The target is Dipeptidase E from Actinoplanes.

Target sequence: MIFLGGGGSEADEASLWDEVFVEGRRLTVWPHAMPRDRWPQVEQWFRAALSPRGTFVIDVGDAGLQQTDVLVVPGGNTYALLAATRDMLPALRPFLERGGHIYGGSAGAILLGADIDIAGILDLNDLGLTETAGADLLTGHVVYPHFTADQAETAARWAADHDVAVLAIPETAGVIIDGGKARNAGPSPVRVFTPSGNRTYSAGREWPLWSVNSAGS

Starting minibinder sequence: MREEDAREIAEIYAEALGVSPEDIEVESLSLSGKGLFVTVPKEAVKLSPEELREAVKRAHRELVERGLVKPNLYIEEDEDWITIVSIIR

Computed backbone of the complex, before any changes:
Amino acid sequence: MIFLGGGGSEADEASLWDEVFVEGRRLTVWPHAMPRDRWPQVEQWFRAALSPRGTFVIDVGDAGLQQTDVLVVPGGNTYALLAATRDMLPALRPFLERGGHIYGGSAGAILLGADIDIAGILDLNDLGLTETAGADLLTGHVVYPHFTADQAETAARWAADHDVAVLAIPETAGVIIDGGKARNAGPSPVRVFTPSGNRTYSAGREWPLWSVNSAGS
Amino acid sequence: MREEDAREIAEIYAEALGVSPEDIEVESLSLSGKGLFVTVPKEAVKLSPEELREAVKRAHRELVERGLVKPNLYIEEDEDWITIVSIIR
């Protein structure tokens, strides 16, 4: 399953975290959205943030996913994240097929979509990347984290201009993807913007992830 | 993080650990939540490992009661440093 966080705190995303960070699961963290000198602090932060949920085995870095139950992709700079992880992205679909889980928060959620260039709303492309394809695990959707209602016009325009579906996730929401179905873990509503309109999904709602080209667009 | 909050945190840990506030480094880092990182040189602390853990927990509990941090706590001790990690409220 794929777990998409809107980029809030561990408390803001608690409903999503309850489903992904189950005690006994082995975690691998990809900290590449952060500068390398901050990688120890990323690990330490997760150990503190997860302390109420139990003790976890946590590995950090580029080690393979053979012993991993959950891949954790935290936030930071999305362009730096893609540049560092691009060659590892082909392993993600086989990992999911073996029963692995992926959590992506903020930049990590954007990485799992079709294209990361929507992150230009949030991050600087200091590396000058021109090839911005993501892992494309969300049926052609791109992710808009940190979403607020006053950004609806921006998200709709992006969807129209790029002919894509935009999955807009507030900081107090999370989306669970299983077998081409999405569910809002809540508590806040989640929105999907397409060139033909938009939809709102309240907490607990389930919907199919249709591509823009397949749903009678 | 406000400078007065960082100073207050350093003073509370310094008293609990029996060190100078100037031995305490306080840093925050924004991730999915705001992490608080308190580091102190291991050589400055004259407590046994058990005494250290209890002193940290006492100081942390006071910070939670003051509304500065959440109950989340992780303590790491290596050869040179003691690192205390919590989440800013």

All structures and binding outcomes here are computed predictions, with no experiment behind them.

## Leu31 to Ile

Binder Leu31 sits in a loop against target Met34, Val42 and Trp45. Changing it to Ile is predicted to boost binding greatly, and this mutant becomes the running best.

Ile31 keeps Val42 and Trp45 but lets go of Met34. Binder Ser32 gains a hydrogen bond to the backbone of target Gly8, binder Glu76 settles against target Gln44, and binder Gly33 loses its backbone hydrogen bond to Trp45. Ile branches closer to the backbone than Leu, which may seat the loop more favorably.

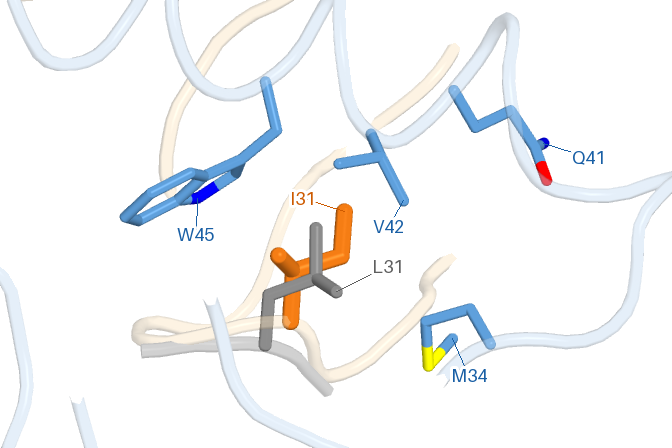
Leu31 to Ile, with the old side chain gray, the new one orange, and target Met34, Gln41, Val42 and Trp45 blue. Each close-up shows one of several predicted models, with close polar atoms joined by dashes; a bond that most other predictions lack is treated as absent in the text.

## Phe37 to Ala

Phe37, on the binder's second strand, rests against target Gln41. The Ala mutant ranks far worse than the running best.

It cannot be placed on the target with confidence, so there are no new contacts to read. Removing the ring probably leaves a hollow between the binder's sheet and the target's helix.

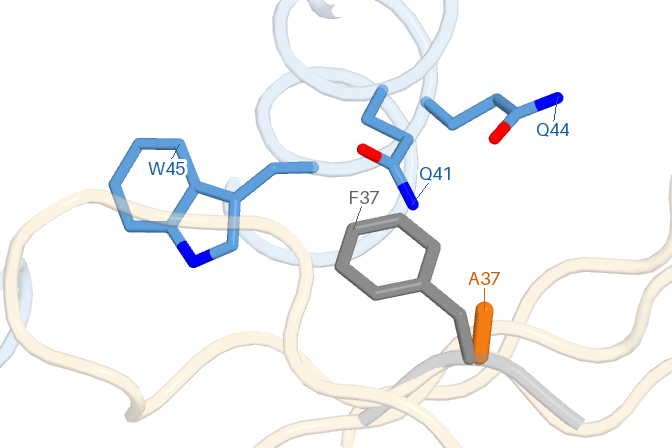
Phe37 to Ala, superimposed on the earlier pose, with target Gln41, Gln44 and Trp45.

## Lys34 to Ala

On the same strand, binder Lys34 only grazes target Trp45. Trimming it to Ala brings a large predicted loss.

No reliable binding mode emerges, and so faint a contact does not explain why. The lysine may support the neighboring loop or supply a useful charge.

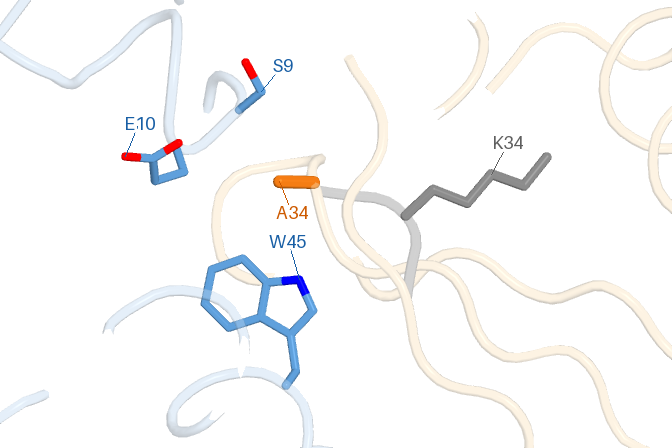
Lys34 to Ala, near target Ser9, Glu10 and Trp45.

## Glu76 to Phe

Glu76, on the binder's third strand, lies against target Gln44 and hydrogen bonds to it. Phe here is expected to reduce affinity sharply.

The modelled complex becomes uncertain. A phenyl ring cannot replace the carboxylate's hydrogen bond, and its bulk may fit poorly at this polar spot.

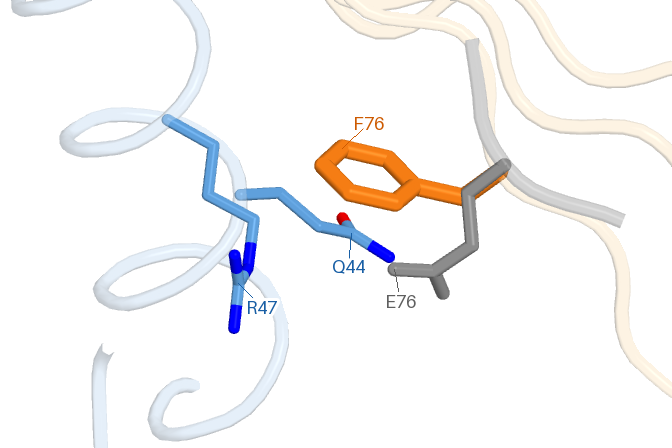
Phe in place of Glu76, overlaid on the earlier pose beside target Gln44 and Arg47.

## Val85 to Leu

From the binder's fourth strand, Val85 meets target Gln44 and Ala48. The mutation to Leu adds a carbon, and its predicted effect is strongly negative.

The mutant has no convincing placement. Val suits a strand and fits a shallow space, so the longer Leu could be holding the target's helix away.

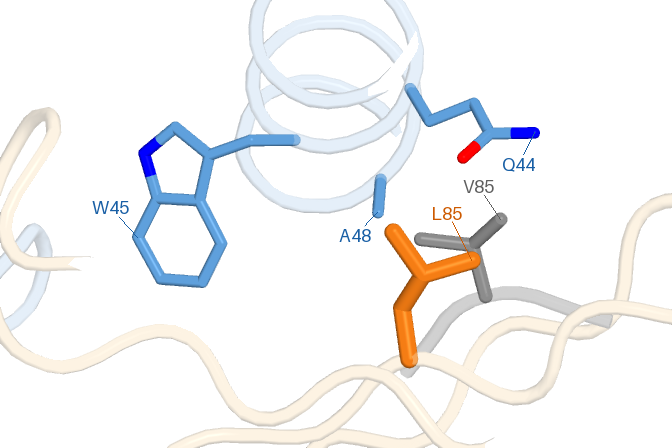
Val85 to Leu, facing target Gln44, Trp45 and Ala48.

## Ile87 to Ala

Further along that strand, binder Ile87 contacts target Glu10 and Ala49 in the running best. Cutting it back to Ala is predicted to diminish binding severely.

The resulting geometry is too doubtful to interpret, but a methyl group presumably cannot fill the space that Ile occupies.

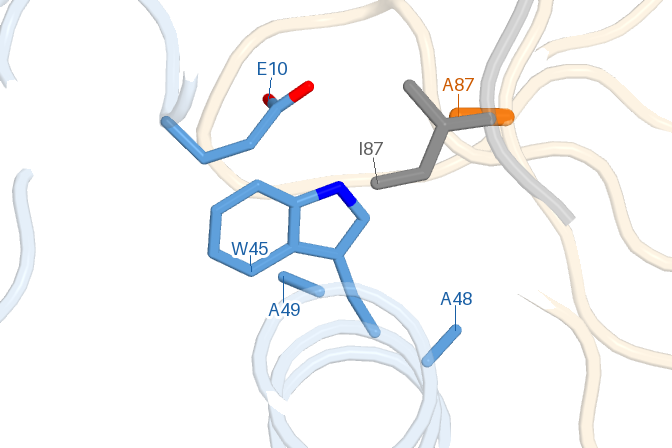
Ile87 to Ala, laid over the earlier pose, with target Glu10, Trp45, Ala48 and Ala49.

## Leu29 to Arg

Leu29, on the binder's first strand, nestles among target Met34, Arg38 and Gln41. With Arg in its place, the design ranks far worse.

The prediction settles on no trustworthy arrangement. The likely trouble is that hydrophobic packing gives way to a positive charge right beside target Arg38.

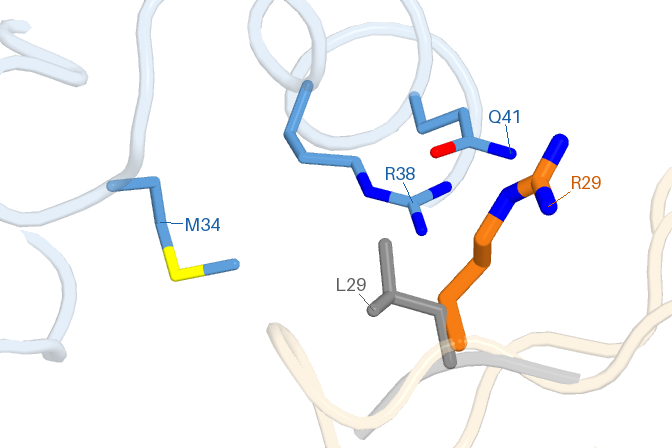
Leu29 to Arg, superimposed on the earlier pose among target Met34, Arg38 and Gln41.

## Asn72 to Asp

Binder Asn72 reaches from a loop to hydrogen bond with the backbone of target Ala48 and Ala49, and it touches target Pro52. Swapping it for Asp gives a large predicted loss, leaving the Ile31 mutant as the running best.

How the Asp mutant would dock is unclear. Asn can donate hydrogen bonds to backbone carbonyls, whereas the similarly shaped Asp cannot and may repel them.

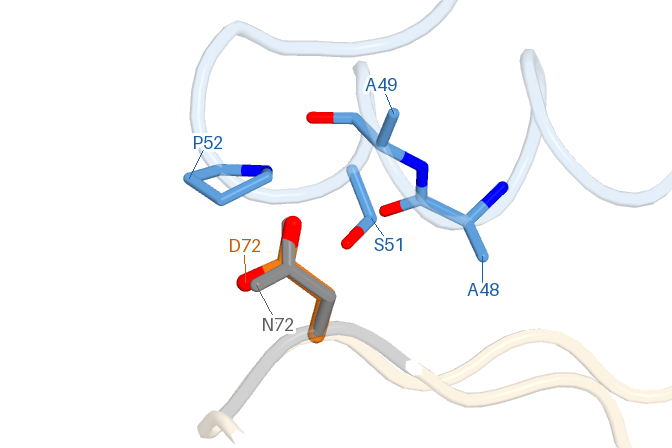
Asn72 to Asp, overlaid on the earlier pose, with target Ala48, Ala49, Ser51 and Pro52.

## Ser32 to His

Binder loop residue Ser32 touches target Trp45 and hydrogen bonds to the backbone of target Gly8. His at this position is expected to enhance affinity, and it joins Ile31 in the running best.

His32 keeps Trp45, reaches target Pro74, Tyr103 and Gly105, and trades the Gly8 bond for one to the backbone of target Gly75. Binder Gly33 also recovers its backbone bond to Trp45. The imidazole seems to fill a recess beyond the reach of Ser while still offering a polar group.

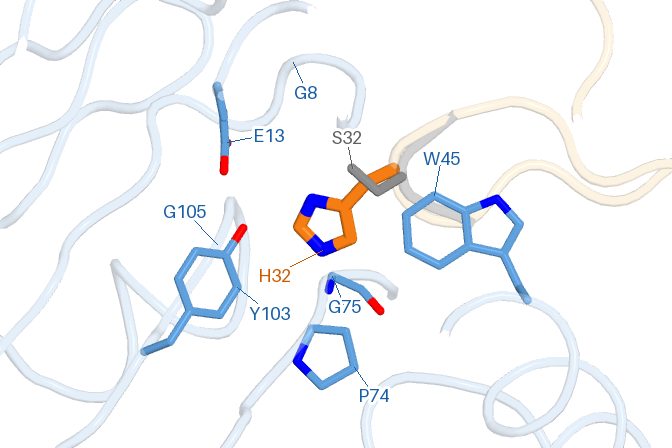
Ser32 to His, with target Gly8, Trp45, Pro74, Gly75, Tyr103 and Gly105.

## Lys70 to Thr

Lys70, in a binder loop, forms a salt bridge with target Glu10. The Thr mutant ranks about level with the running best and is not carried forward.

Thr70 hardly reaches Glu10, while binder His32 gains a hydrogen bond to target Tyr103. Either the bridge is worth little, as is common near solvent, or the new bond offsets its loss.

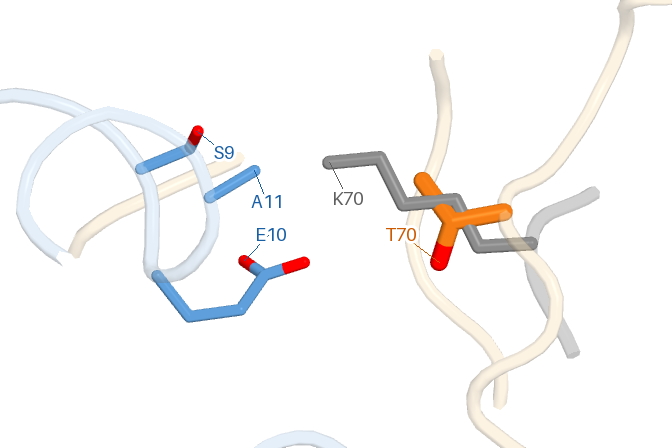
Lys70 to Thr, beside target Ser9, Glu10 and Ala11.

## Gly33 to His

Binder Gly33 hydrogen bonds to target Trp45 through its backbone. When this loop residue becomes His, the predicted effect is negative, so Gly stays.

His33 keeps that bond and leans on target Ser9 and Trp45. Binder Ile31 picks up target Gln41, and binder His32 adds contact with target Phe46 and a hydrogen bond to target Tyr103. However, binder Glu27 loses its hydrogen bond to Gln41, and binder Leu29 and Ile87 part from target Met34 and Glu10, respectively. Making room for the side chain may shift the binder at the expense of its strands.

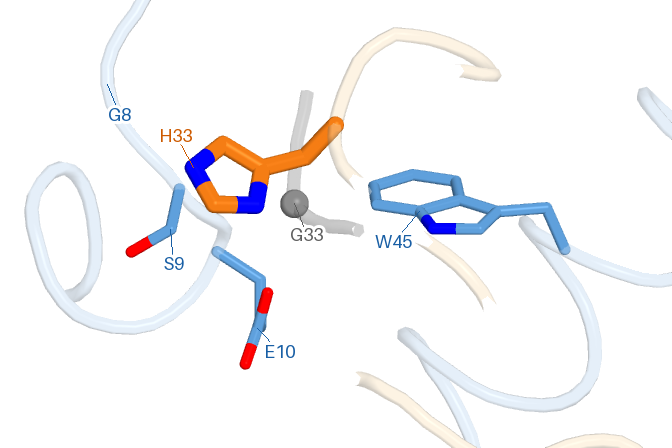
Gly33 to His, near target Gly8, Ser9, Glu10 and Trp45.

## Ile82 to Val

Ile82, on the binder's fourth strand, has no persistent contact with the target. Shortening it to Val leaves predicted binding essentially unchanged, and the running best stands.

Val82 does not engage the target either, which is probably why the missing carbon matters so little.

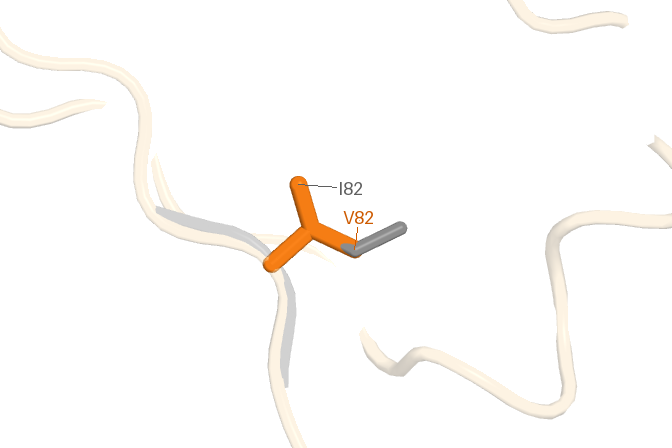
Ile82 to Val, with no target residue near enough to show.

## Tyr74 to His

Binder Tyr74 lies on the third strand, across target Gln44, Arg47 and Ala48. The predicted effect of His is neutral, and Tyr is retained.

His74 gives up Gln44 but still covers Arg47 and Ala48, suggesting that a smaller ring is enough.

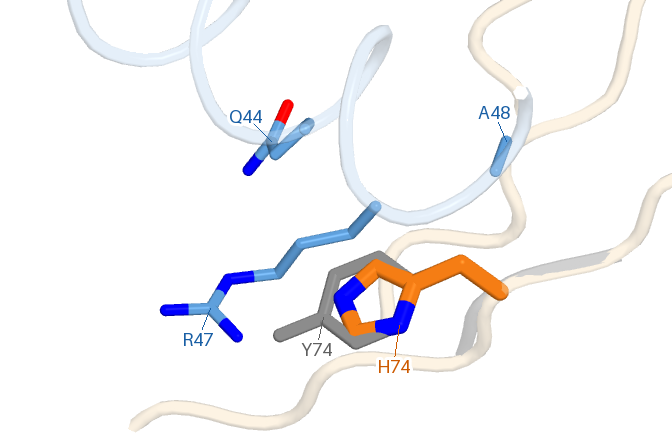
Tyr74 to His, against target Gln44, Arg47 and Ala48.

## Lys70 to Ser

Binder Lys70, still paired with target Glu10, now changes to Ser. This mutant ranks about the same as the running best, which keeps Lys.

Ser70 only brushes Glu10. Binder His32 gains contact with target Phe46, and binder Gly33 loses its bond to target Trp45. Since Thr and Ser both give up the salt bridge at no clear cost, the simplest reading is that it contributes little.

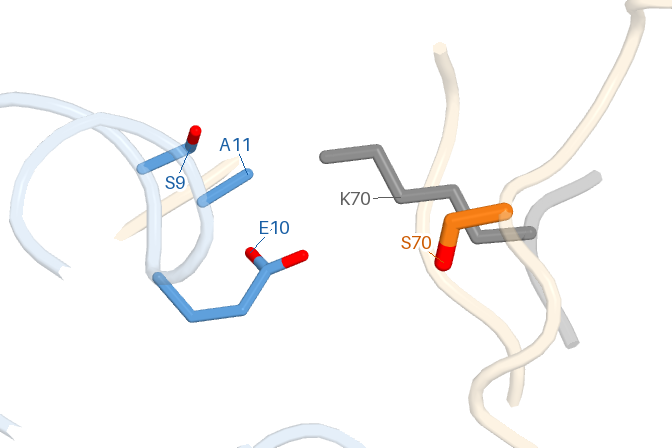
Lys70 to Ser, beside target Ser9, Glu10 and Ala11.

## Leu73 to Tyr

Binder loop residue Leu73 uses its backbone to hydrogen bond with target Ser51. The mutation to Tyr is predicted to diminish binding greatly.

No dependable complex results, which a backbone contact alone does not explain. The larger ring may distort the loop that also carries binder Asn72.

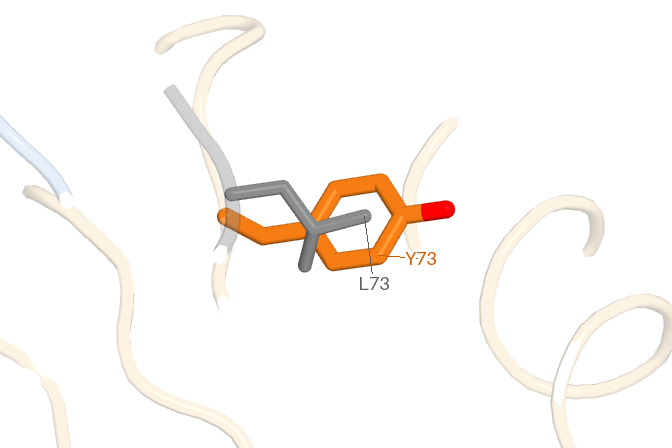
Leu73 to Tyr, with no target residue close enough to be drawn.

## The final design and what the target wants

The overall best combines Leu31 to Ile with Ser32 to His. It ranks far better than the start, and its interface is predicted with confidence.

Final sequence: MREEDAREIAEIYAEALGVSPEDIEVESLSIHGKGLFVTVPKEAVKLSPEELREAVKRAHRELVERGLVKPNLYIEEDEDWITIVSIIR

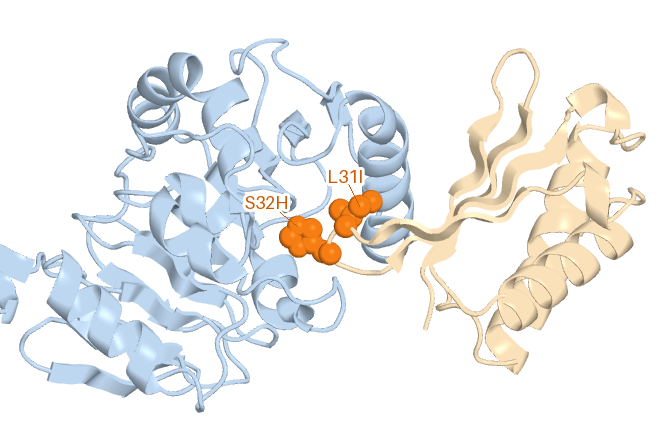
The whole final complex, with the target pale blue, the binder pale orange, and the changed side chains, Ile31 and His32, as orange spheres.

The predictions favor a binder that lays its sheet along the target helix around Gln41 to Ala49 and fits a loop beside target Trp45. In that loop they prefer a hydrophobic, beta-branched Ile at 31, a His at 32 that both packs and hydrogen bonds, and Gly over His at 33. Elsewhere on the binder they favor hydrophobic Leu29, Phe37 and Ile87, compact Val85, and the hydrogen bonding side chains of Asn72 and Glu76. Binder Lys34 and Leu73 also look worth keeping, for less clear reasons.

There is some latitude at binder positions 70 (Lys, Thr or Ser), 74 (Tyr or His) and 82 (Ile or Val). With only one substitution tried at each sensitive binder site, the predictions argue against Ala at 34, 37 or 87, added bulk at 33, 73, 76 or 85, a positive charge at 29, and a negative charge at 72.